The target is the ribosome-associated translation inhibitor RaiA from a Saprospiraceae bacterium.

Target sequence: MDIKVEKDVIEGTNYFDNYAREILQKYFLNYPFIESIKVFFRGSKHPSKKIKLQARLKGKDVFVEASGPKHDIALDLAVEKLRRQVEKYKSKRYKRAS

Starting binder: MSVEEEERRLKAELREFLEALDAGEMSPSESSRRLSRLMERYFAVIERAKREGDGDEVEAISRRLEYLLDRLWDKVRNLEEREQ

A model of the two together, with the target as the first chain:
Amino acid sequence: MDIKVEKDVIEGTNYFDNYAREILQKYFLNYPFIESIKVFFRGSKHPSKKIKLQARLKGKDVFVEASGPKHDIALDLAVEKLRRQVEKYKSKRYKRAS
Amino acid sequence: MSVEEEERRLKAELREFLEALDAGEMSPSESSRRLSRLMERYFAVIERAKREGDGDEVEAISRRLEYLLDRLWDKVRNLEEREQ
């Protein structure tokens, strides 16, 4: 599984990159159909921070987003949304065979 | 080609995509693939602006395209949810 963090700001720290990679690996490493996850965070000066995730599953892309007062909170919320979509995809993929 | 010209072309394609989505002309799969490619181009423009050392321009590009990108993301996500 490939993880890519994309940022549209000049950032000063690698803390969020490391946190994002760690949490995505924790929750998604064991889904063999996930080829890649891209994390898009907007470093805009808005008080509401937004995280978007694009997961490439075999034959499909999944897009989720969440917002929060800080990027790590928004990431946690987006990860939960992605987890739900990944489980739905897993259920449909194996249900098709049934 | 300059960053400004790259952004201008990207913005035009984002507007065309939004119009196609609003007209109901795209399947969820087509929409997802096109959004994926356009996001890659957006971040390629951002990375080029970063390499040219202009952090104010990076922020400006992001703000100028924010509405289109957010609108497109929402529409594609909603199309995928309707597939269920």

Every structure and binding change here is a computer's prediction, not a laboratory observation.

True or false: Y42V+E66K+W73F+Q84R would favor binding over the starting design? False; predicted binding falls sharply, and no reliable complex emerges. In the starting binder, W73 lies against target strand residues F40, K52, L53, Q54 and F63, while Y42 hydrogen-bonds to target D8. Smaller side chains may cover less of this surface, and K66 would put a positive charge beside target R42.

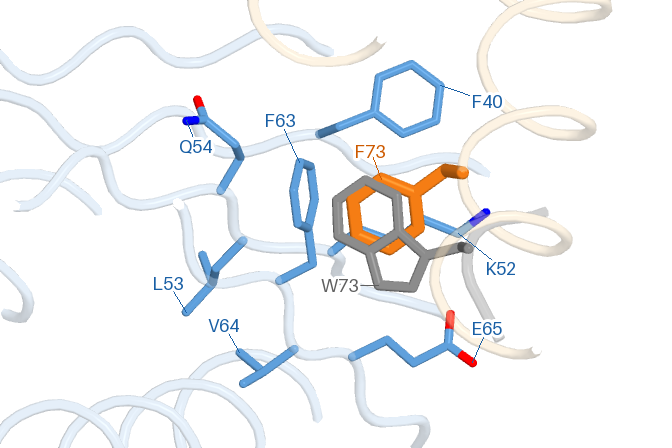
W73F beside target F40, K52, Q54 and F63, with the old side chain gray, the new one orange and target residues blue. Dashes in these pictures mark polar contacts in a single prediction; the discussion ignores those that don't recur across predictions.

How would you characterise the effect of L35I+F43L+R63L+R77H? Very unfavorable: predicted binding suffers, and the binder's placement becomes uncertain. Its original F43 rests against target E6, K7, D8 and F40, a stretch that leucine may fill poorly. Binder L35 and R77 both touch target F63, and histidine is unlikely to keep R77's salt bridge to target E65.

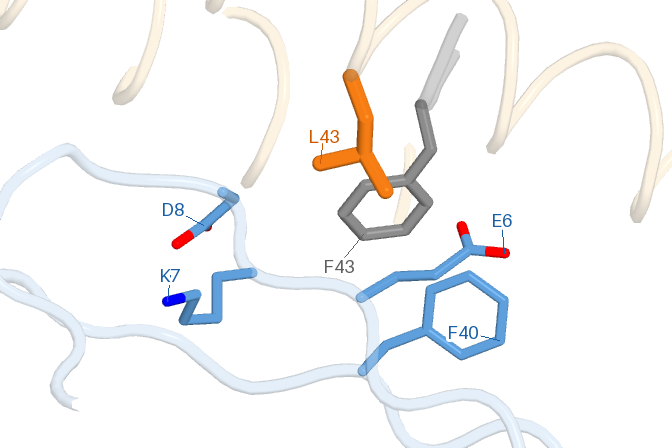
F43L with target E6, K7, D8 and F40.

Up, down or flat: binding after E40A+F43T+D74T+E80H? Down, by prediction. Alanine gives up the salt bridge to target K38, and the small T43 only grazes target K7. Binder H80 gains contact with target D61 and F63, and T74 removes a negative charge near target E65, but these apparently cannot cover the losses.

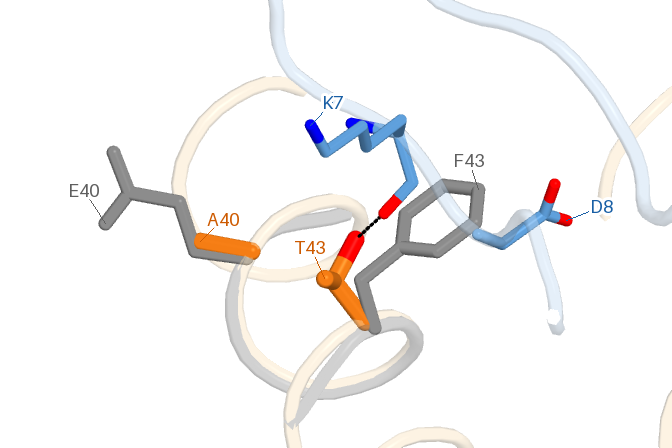
F43T and E40A near target K7 and D8, with the old binder overlaid on the new pose.

What verdict would you give K50A+E57D+V58A+E66W? Neutral; predicted binding is about flat, so the starting design stays. Binder W66 covers target K52 as well as R42, and A58 meets target I10. However, A50 loses the lysine's hydrogen bonds to the backbone of target K7 and V9, and binder Y42 and S62 release target D8. Gains and losses may cancel.

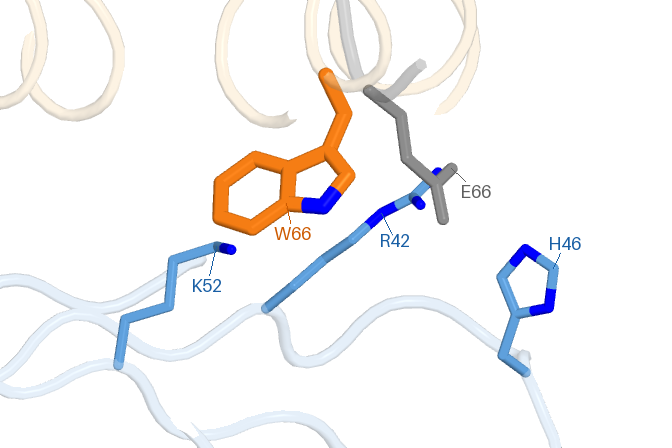
E66W with target R42, H46 and K52.

If I may ask, does G55E+R63E+E66W+E80V loosen the binder's hold? No, the predicted hold becomes firmer, and all four replacements are carried forward. On the binder's third helix, E63 forms a salt bridge with target R42, although D70 loses its own. W66 again lies against target R42 and K52, whose long side chains suit a broad aromatic ring. Binder V80 adds nonpolar contact with target F63, and E55 meets target I10. Since E66W also appeared in a neutral round, the credit belongs to the combination.

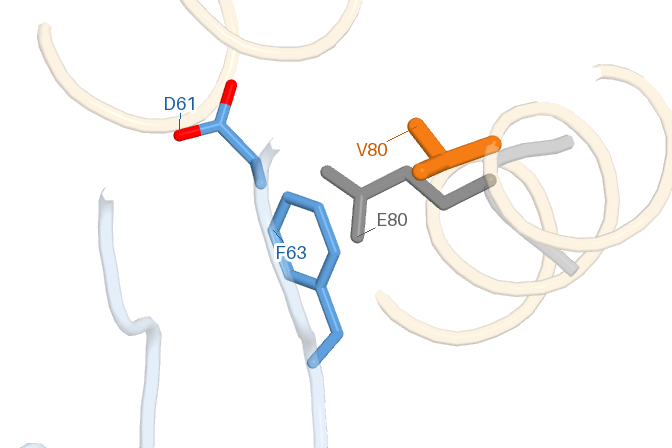
E80V near target D61 and F63, with the old binder overlaid on the new pose.

True or false: relative to the best design so far, F43N+S62H+W73D+R77Y would favor binding? False; it is predicted to disfavor binding strongly, leaving no dependable structure. Two large binder aromatics that touch target F40 become small and polar, probably stripping away nonpolar contact. The set also replaces binder S62, which hydrogen-bonds to target D8 and R42, and R77, the partner of target E65.

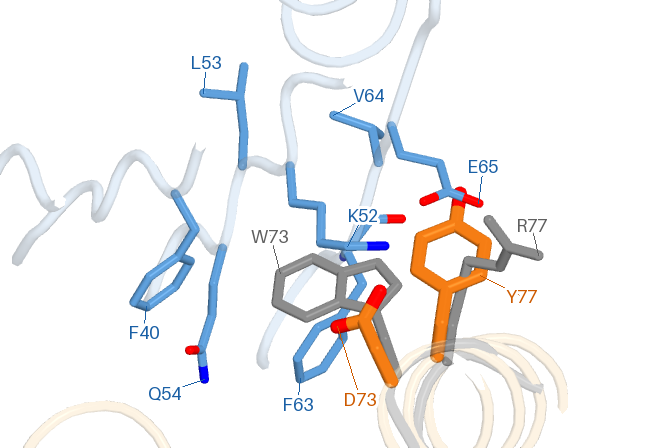
W73D and R77Y near target F40, K52, F63 and E65, with the variant overlaid on the earlier pose.

How would you describe the effect of F43L+K50R+V76G+Q84T? Strongly unfavorable in the prediction, with no trustworthy binding geometry. Leucine again replaces the binder's ring beside target E6 and F40. Glycine removes the side chain that V76 sets against target F63, and it tends to destabilize helices. Binder R50 keeps its charge but may fit differently against target V9 and I10.

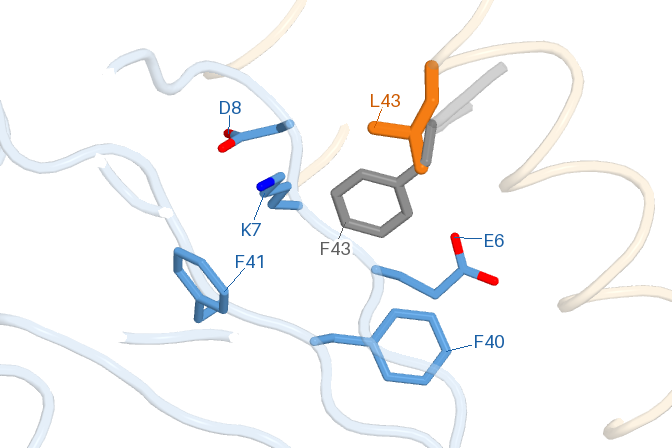
F43L with target E6, K7, D8, F40 and F41.

Does binding go up, down or stay flat after L35M+S36D+E63H+W73L? Far down, the calculation says, and it cannot place the binder with confidence. Leucine is hydrophobic, but probably too small to span target F40 through F63 as binder W73 does. Binder H63 also lacks the negative charge that pairs with target R42, and M35 reshapes another contact with target F63.

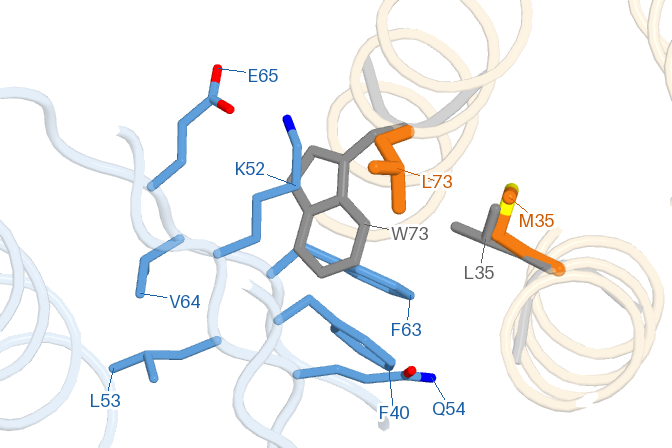
W73L and L35M near target F40, K52, Q54 and F63, with the variant overlaid on the earlier pose.

What is your verdict on E40M+V58I+D74T+Q84M? Neutral; computed binding hardly moves, and the set is not kept. Binder M40 trades the salt bridge with target K38 for packing against target E6, K38 and F40, so a long uncharged side chain seems tolerable here. Binder T74 removes an acid near target E65 and M84 gains a backbone hydrogen bond with target K92, while S32 loses its hydrogen bond to target D61.

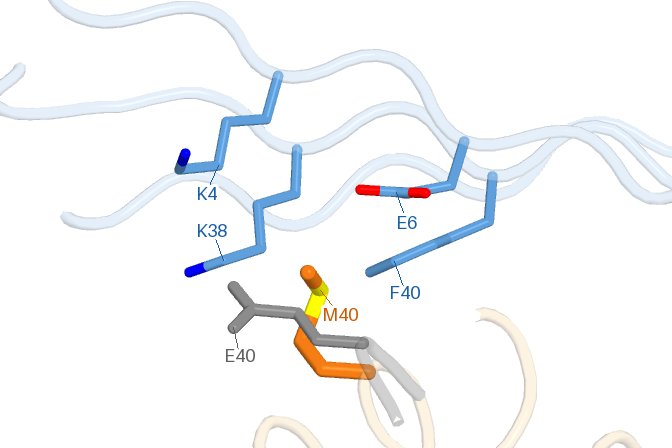
E40M with target K4, E6, K38 and F40.

Might L35Q+D54V+E59Q+R77L weaken the binder's grip? Yes, the predicted grip is greatly reduced, and no convincing complex is found. Glutamine puts a polar group where binder L35 meets the ring of target F63. Binder L77 cannot form a salt bridge with target E65, and Q59 removes a negative charge beside target K45. Any of these could contribute.

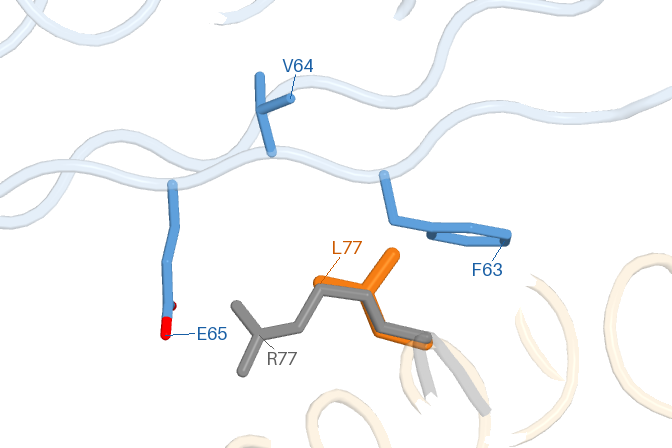
R77L near target F63, V64 and E65, with the variant overlaid on the earlier pose.

True or false: K50G+E55S+V58A+W73Y would improve on the best design so far? False; modelled binding drops steeply. Binder Y73 hydrogen-bonds to the backbone of target L53 and V64 but loses the tryptophan's packing on target F40 and Q54. Binder G50 and A58 both let go of target V9 and I10, while S55 hydrogen-bonds to target K45. The new polar contacts seem a poor exchange for so much packing.

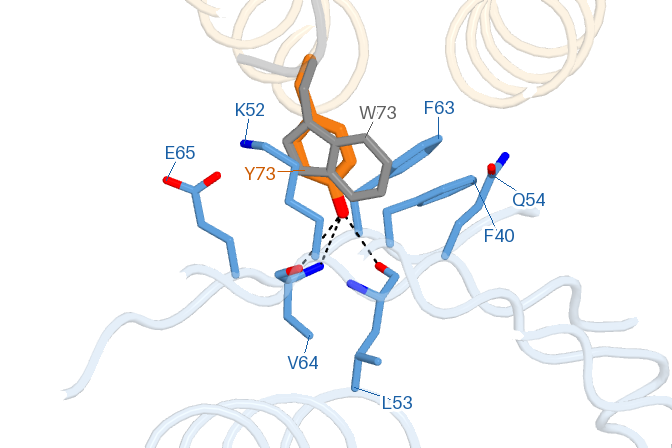
W73Y with target F40, K52, L53, Q54, F63 and V64.

How would you characterise E4R+D74R+R77A+Q84D? Favorable: predicted binding improves, and this becomes the best design so far. Binder D74 sat near the similarly charged target E65, whereas R74 forms a salt bridge with it, despite lying near target K50. That plausibly takes over the job of binder R77, whose alanine replacement still touches target F63. Binder D84 gains a backbone hydrogen bond with target K92, W73 gains one to the backbone of target V64, and R4 makes no lasting contact.

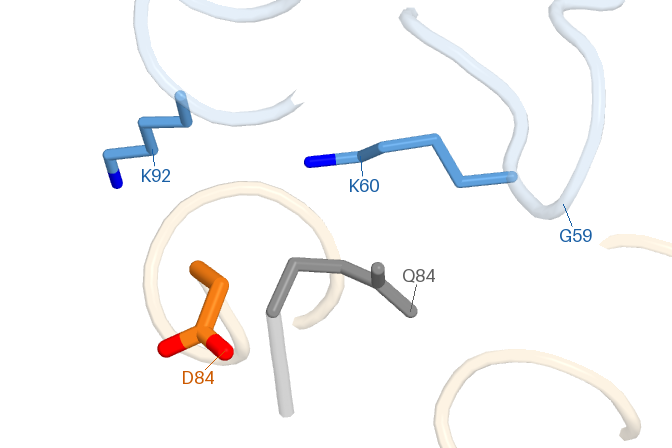
Q84D with target G59, K60 and K92.

Up, down or flat after E40R+E47L+R74K+A77V? Predicted binding goes down. Binder R40 turns an attraction to target K38 into a likely repulsion. Binder K74 keeps the salt bridge to target E65 but lies near both target K50 and K52. Although L47 adds packing along target D8, V9 and I10, binder Y42 and S62 lose their hydrogen bonds to target D8.

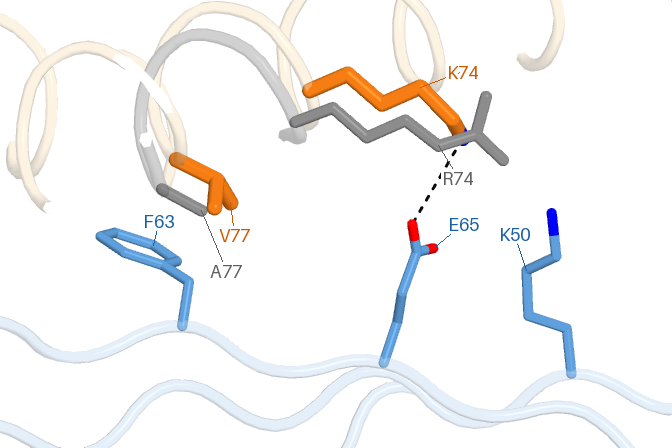
R74K and A77V with target K50, F63 and E65.

What verdict fits E55D+V58T+W66V+D70E? Very unfavorable; computed binding falls a long way. Binder V66 still touches target R42 but no longer covers K52, and T58 loses target I10. Binder E70 preserves the salt bridges to target K50 and K52, while W73 loses its contacts with target V64 and E65. Reduced packing may contribute, though the contacts do not fully explain so large a drop.

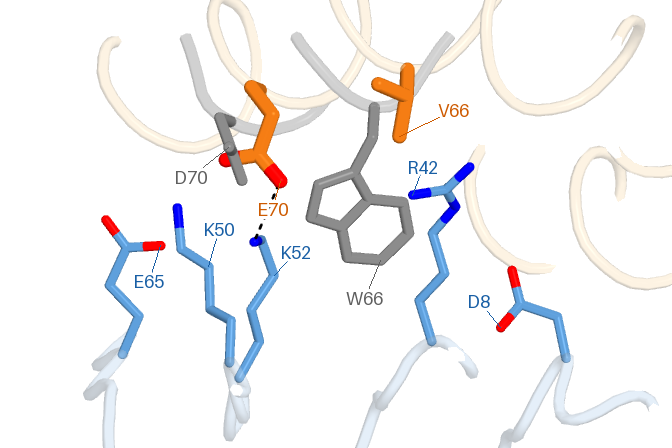
D70E and W66V with target R42, K50, K52 and E65.

Would you say S29D+E47N+S62D+E83A reduces the binder's hold? No, the predicted hold tightens, and these replacements are kept. Binder E47 only brushed target K7, but N47 hydrogen-bonds to the backbone of target K7 and V9, a task well suited to an amide. Binder D62 replaces hydrogen bonds to target D8 and R42 with a salt bridge to R42. These gains may outweigh the contacts that binder Y42 and F43 lose with target D8. Binder D29 only skims the target, and A83 has no steady contact.

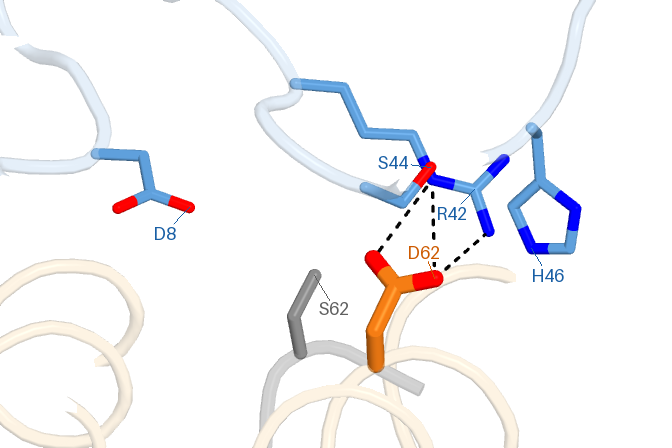
S62D with target D8, R42, S44 and H46.

True or false: D29P+M39I+E40K+V80A would favor binding? False; it is expected to disfavor it. Binder E40 by now forms salt bridges with target K4 and K38, and lysine loses both while placing a like charge near K38. That echoes the arginine tried earlier and is a plausible cause. Binder I39 and A80 still touch target F40 and F63 respectively, but S32 slips off target D61 and F63.

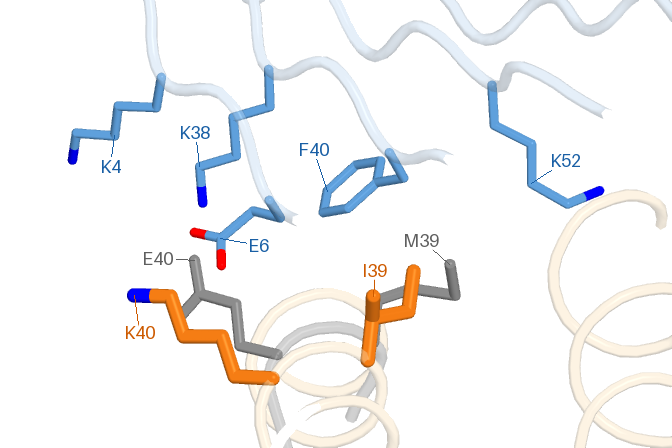
E40K and M39I with target K4, E6, K38 and F40.

How would you sum up F43M+N47E+A77V+E81Q? Highly unfavorable: predicted binding suffers greatly. Binder M43 touches the same target residues as the phenylalanine, so its contacts reveal little. Binder E47, however, cannot donate the asparagine's hydrogen bonds to the target backbone, and Q81 loses a salt bridge with target K88. Binder V77 presses on target F63 while S32 and L35 lose it, and binder D70 parts from target K50, suggesting that the interface shifts.

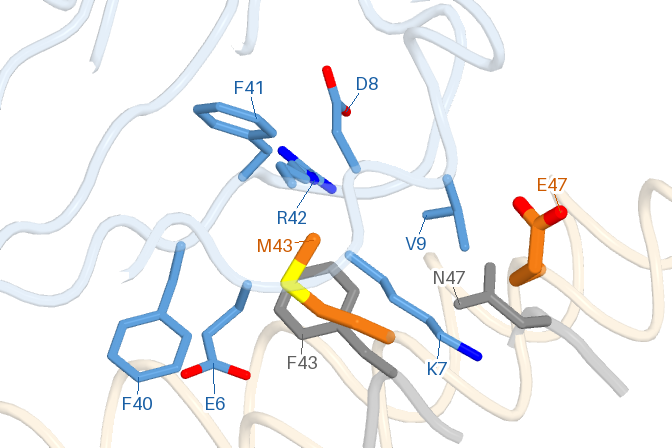
F43M and N47E with target E6, K7, D8, V9, F40 and F41.

The best design overall carries G55E+R63E+E66W+E80V, E4R+D74R+R77A+Q84D and S29D+E47N+S62D+E83A. It is predicted to bind far better than the starting design, with a confidently modelled interface.

Final binder: MSVREEERRLKAELREFLEALDAGEMSPDESSRRLSRLMERYFAVINRAKREGDEDEVEAIDERLWYLLDRLWRKVANLVERAD

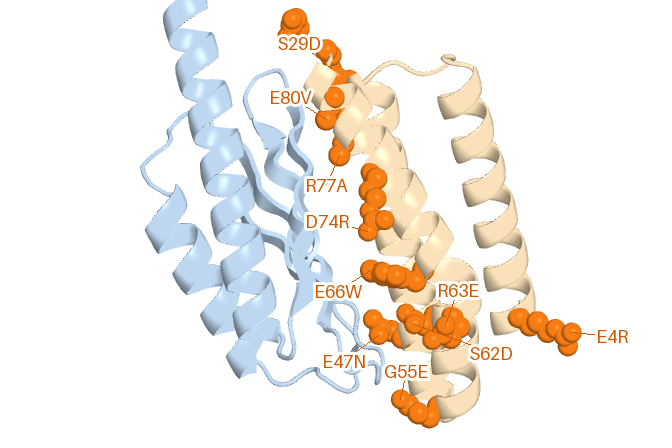
The final complex, with the target pale blue, the binder pale orange and side chains that differ from the start as orange spheres.

The predictions favor a binder that covers the target's strands around F40 and F63 with large aromatics at binder positions 43 and 73, supported by nonpolar L35, M39, V76 and V80. Every set that replaces binder F43, W73 or L35 fares worse, although none is tested alone. Binder W66 adds cover over target R42 and K52, while N47 and K50 engage the target loop from K7 to I10.

Around that core, the predictions favor complementary charges: binder E40 for target K4 and K38, D62 for target R42, D70 for target K50 and K52, and E81 and D84 for target K88 and K92. Target E65 is best met by arginine at binder position 74, with alanine at 77. They argue against shrinking the aromatics, putting a positive charge at binder position 40, or placing glycine at the contacting helix positions 50 and 76.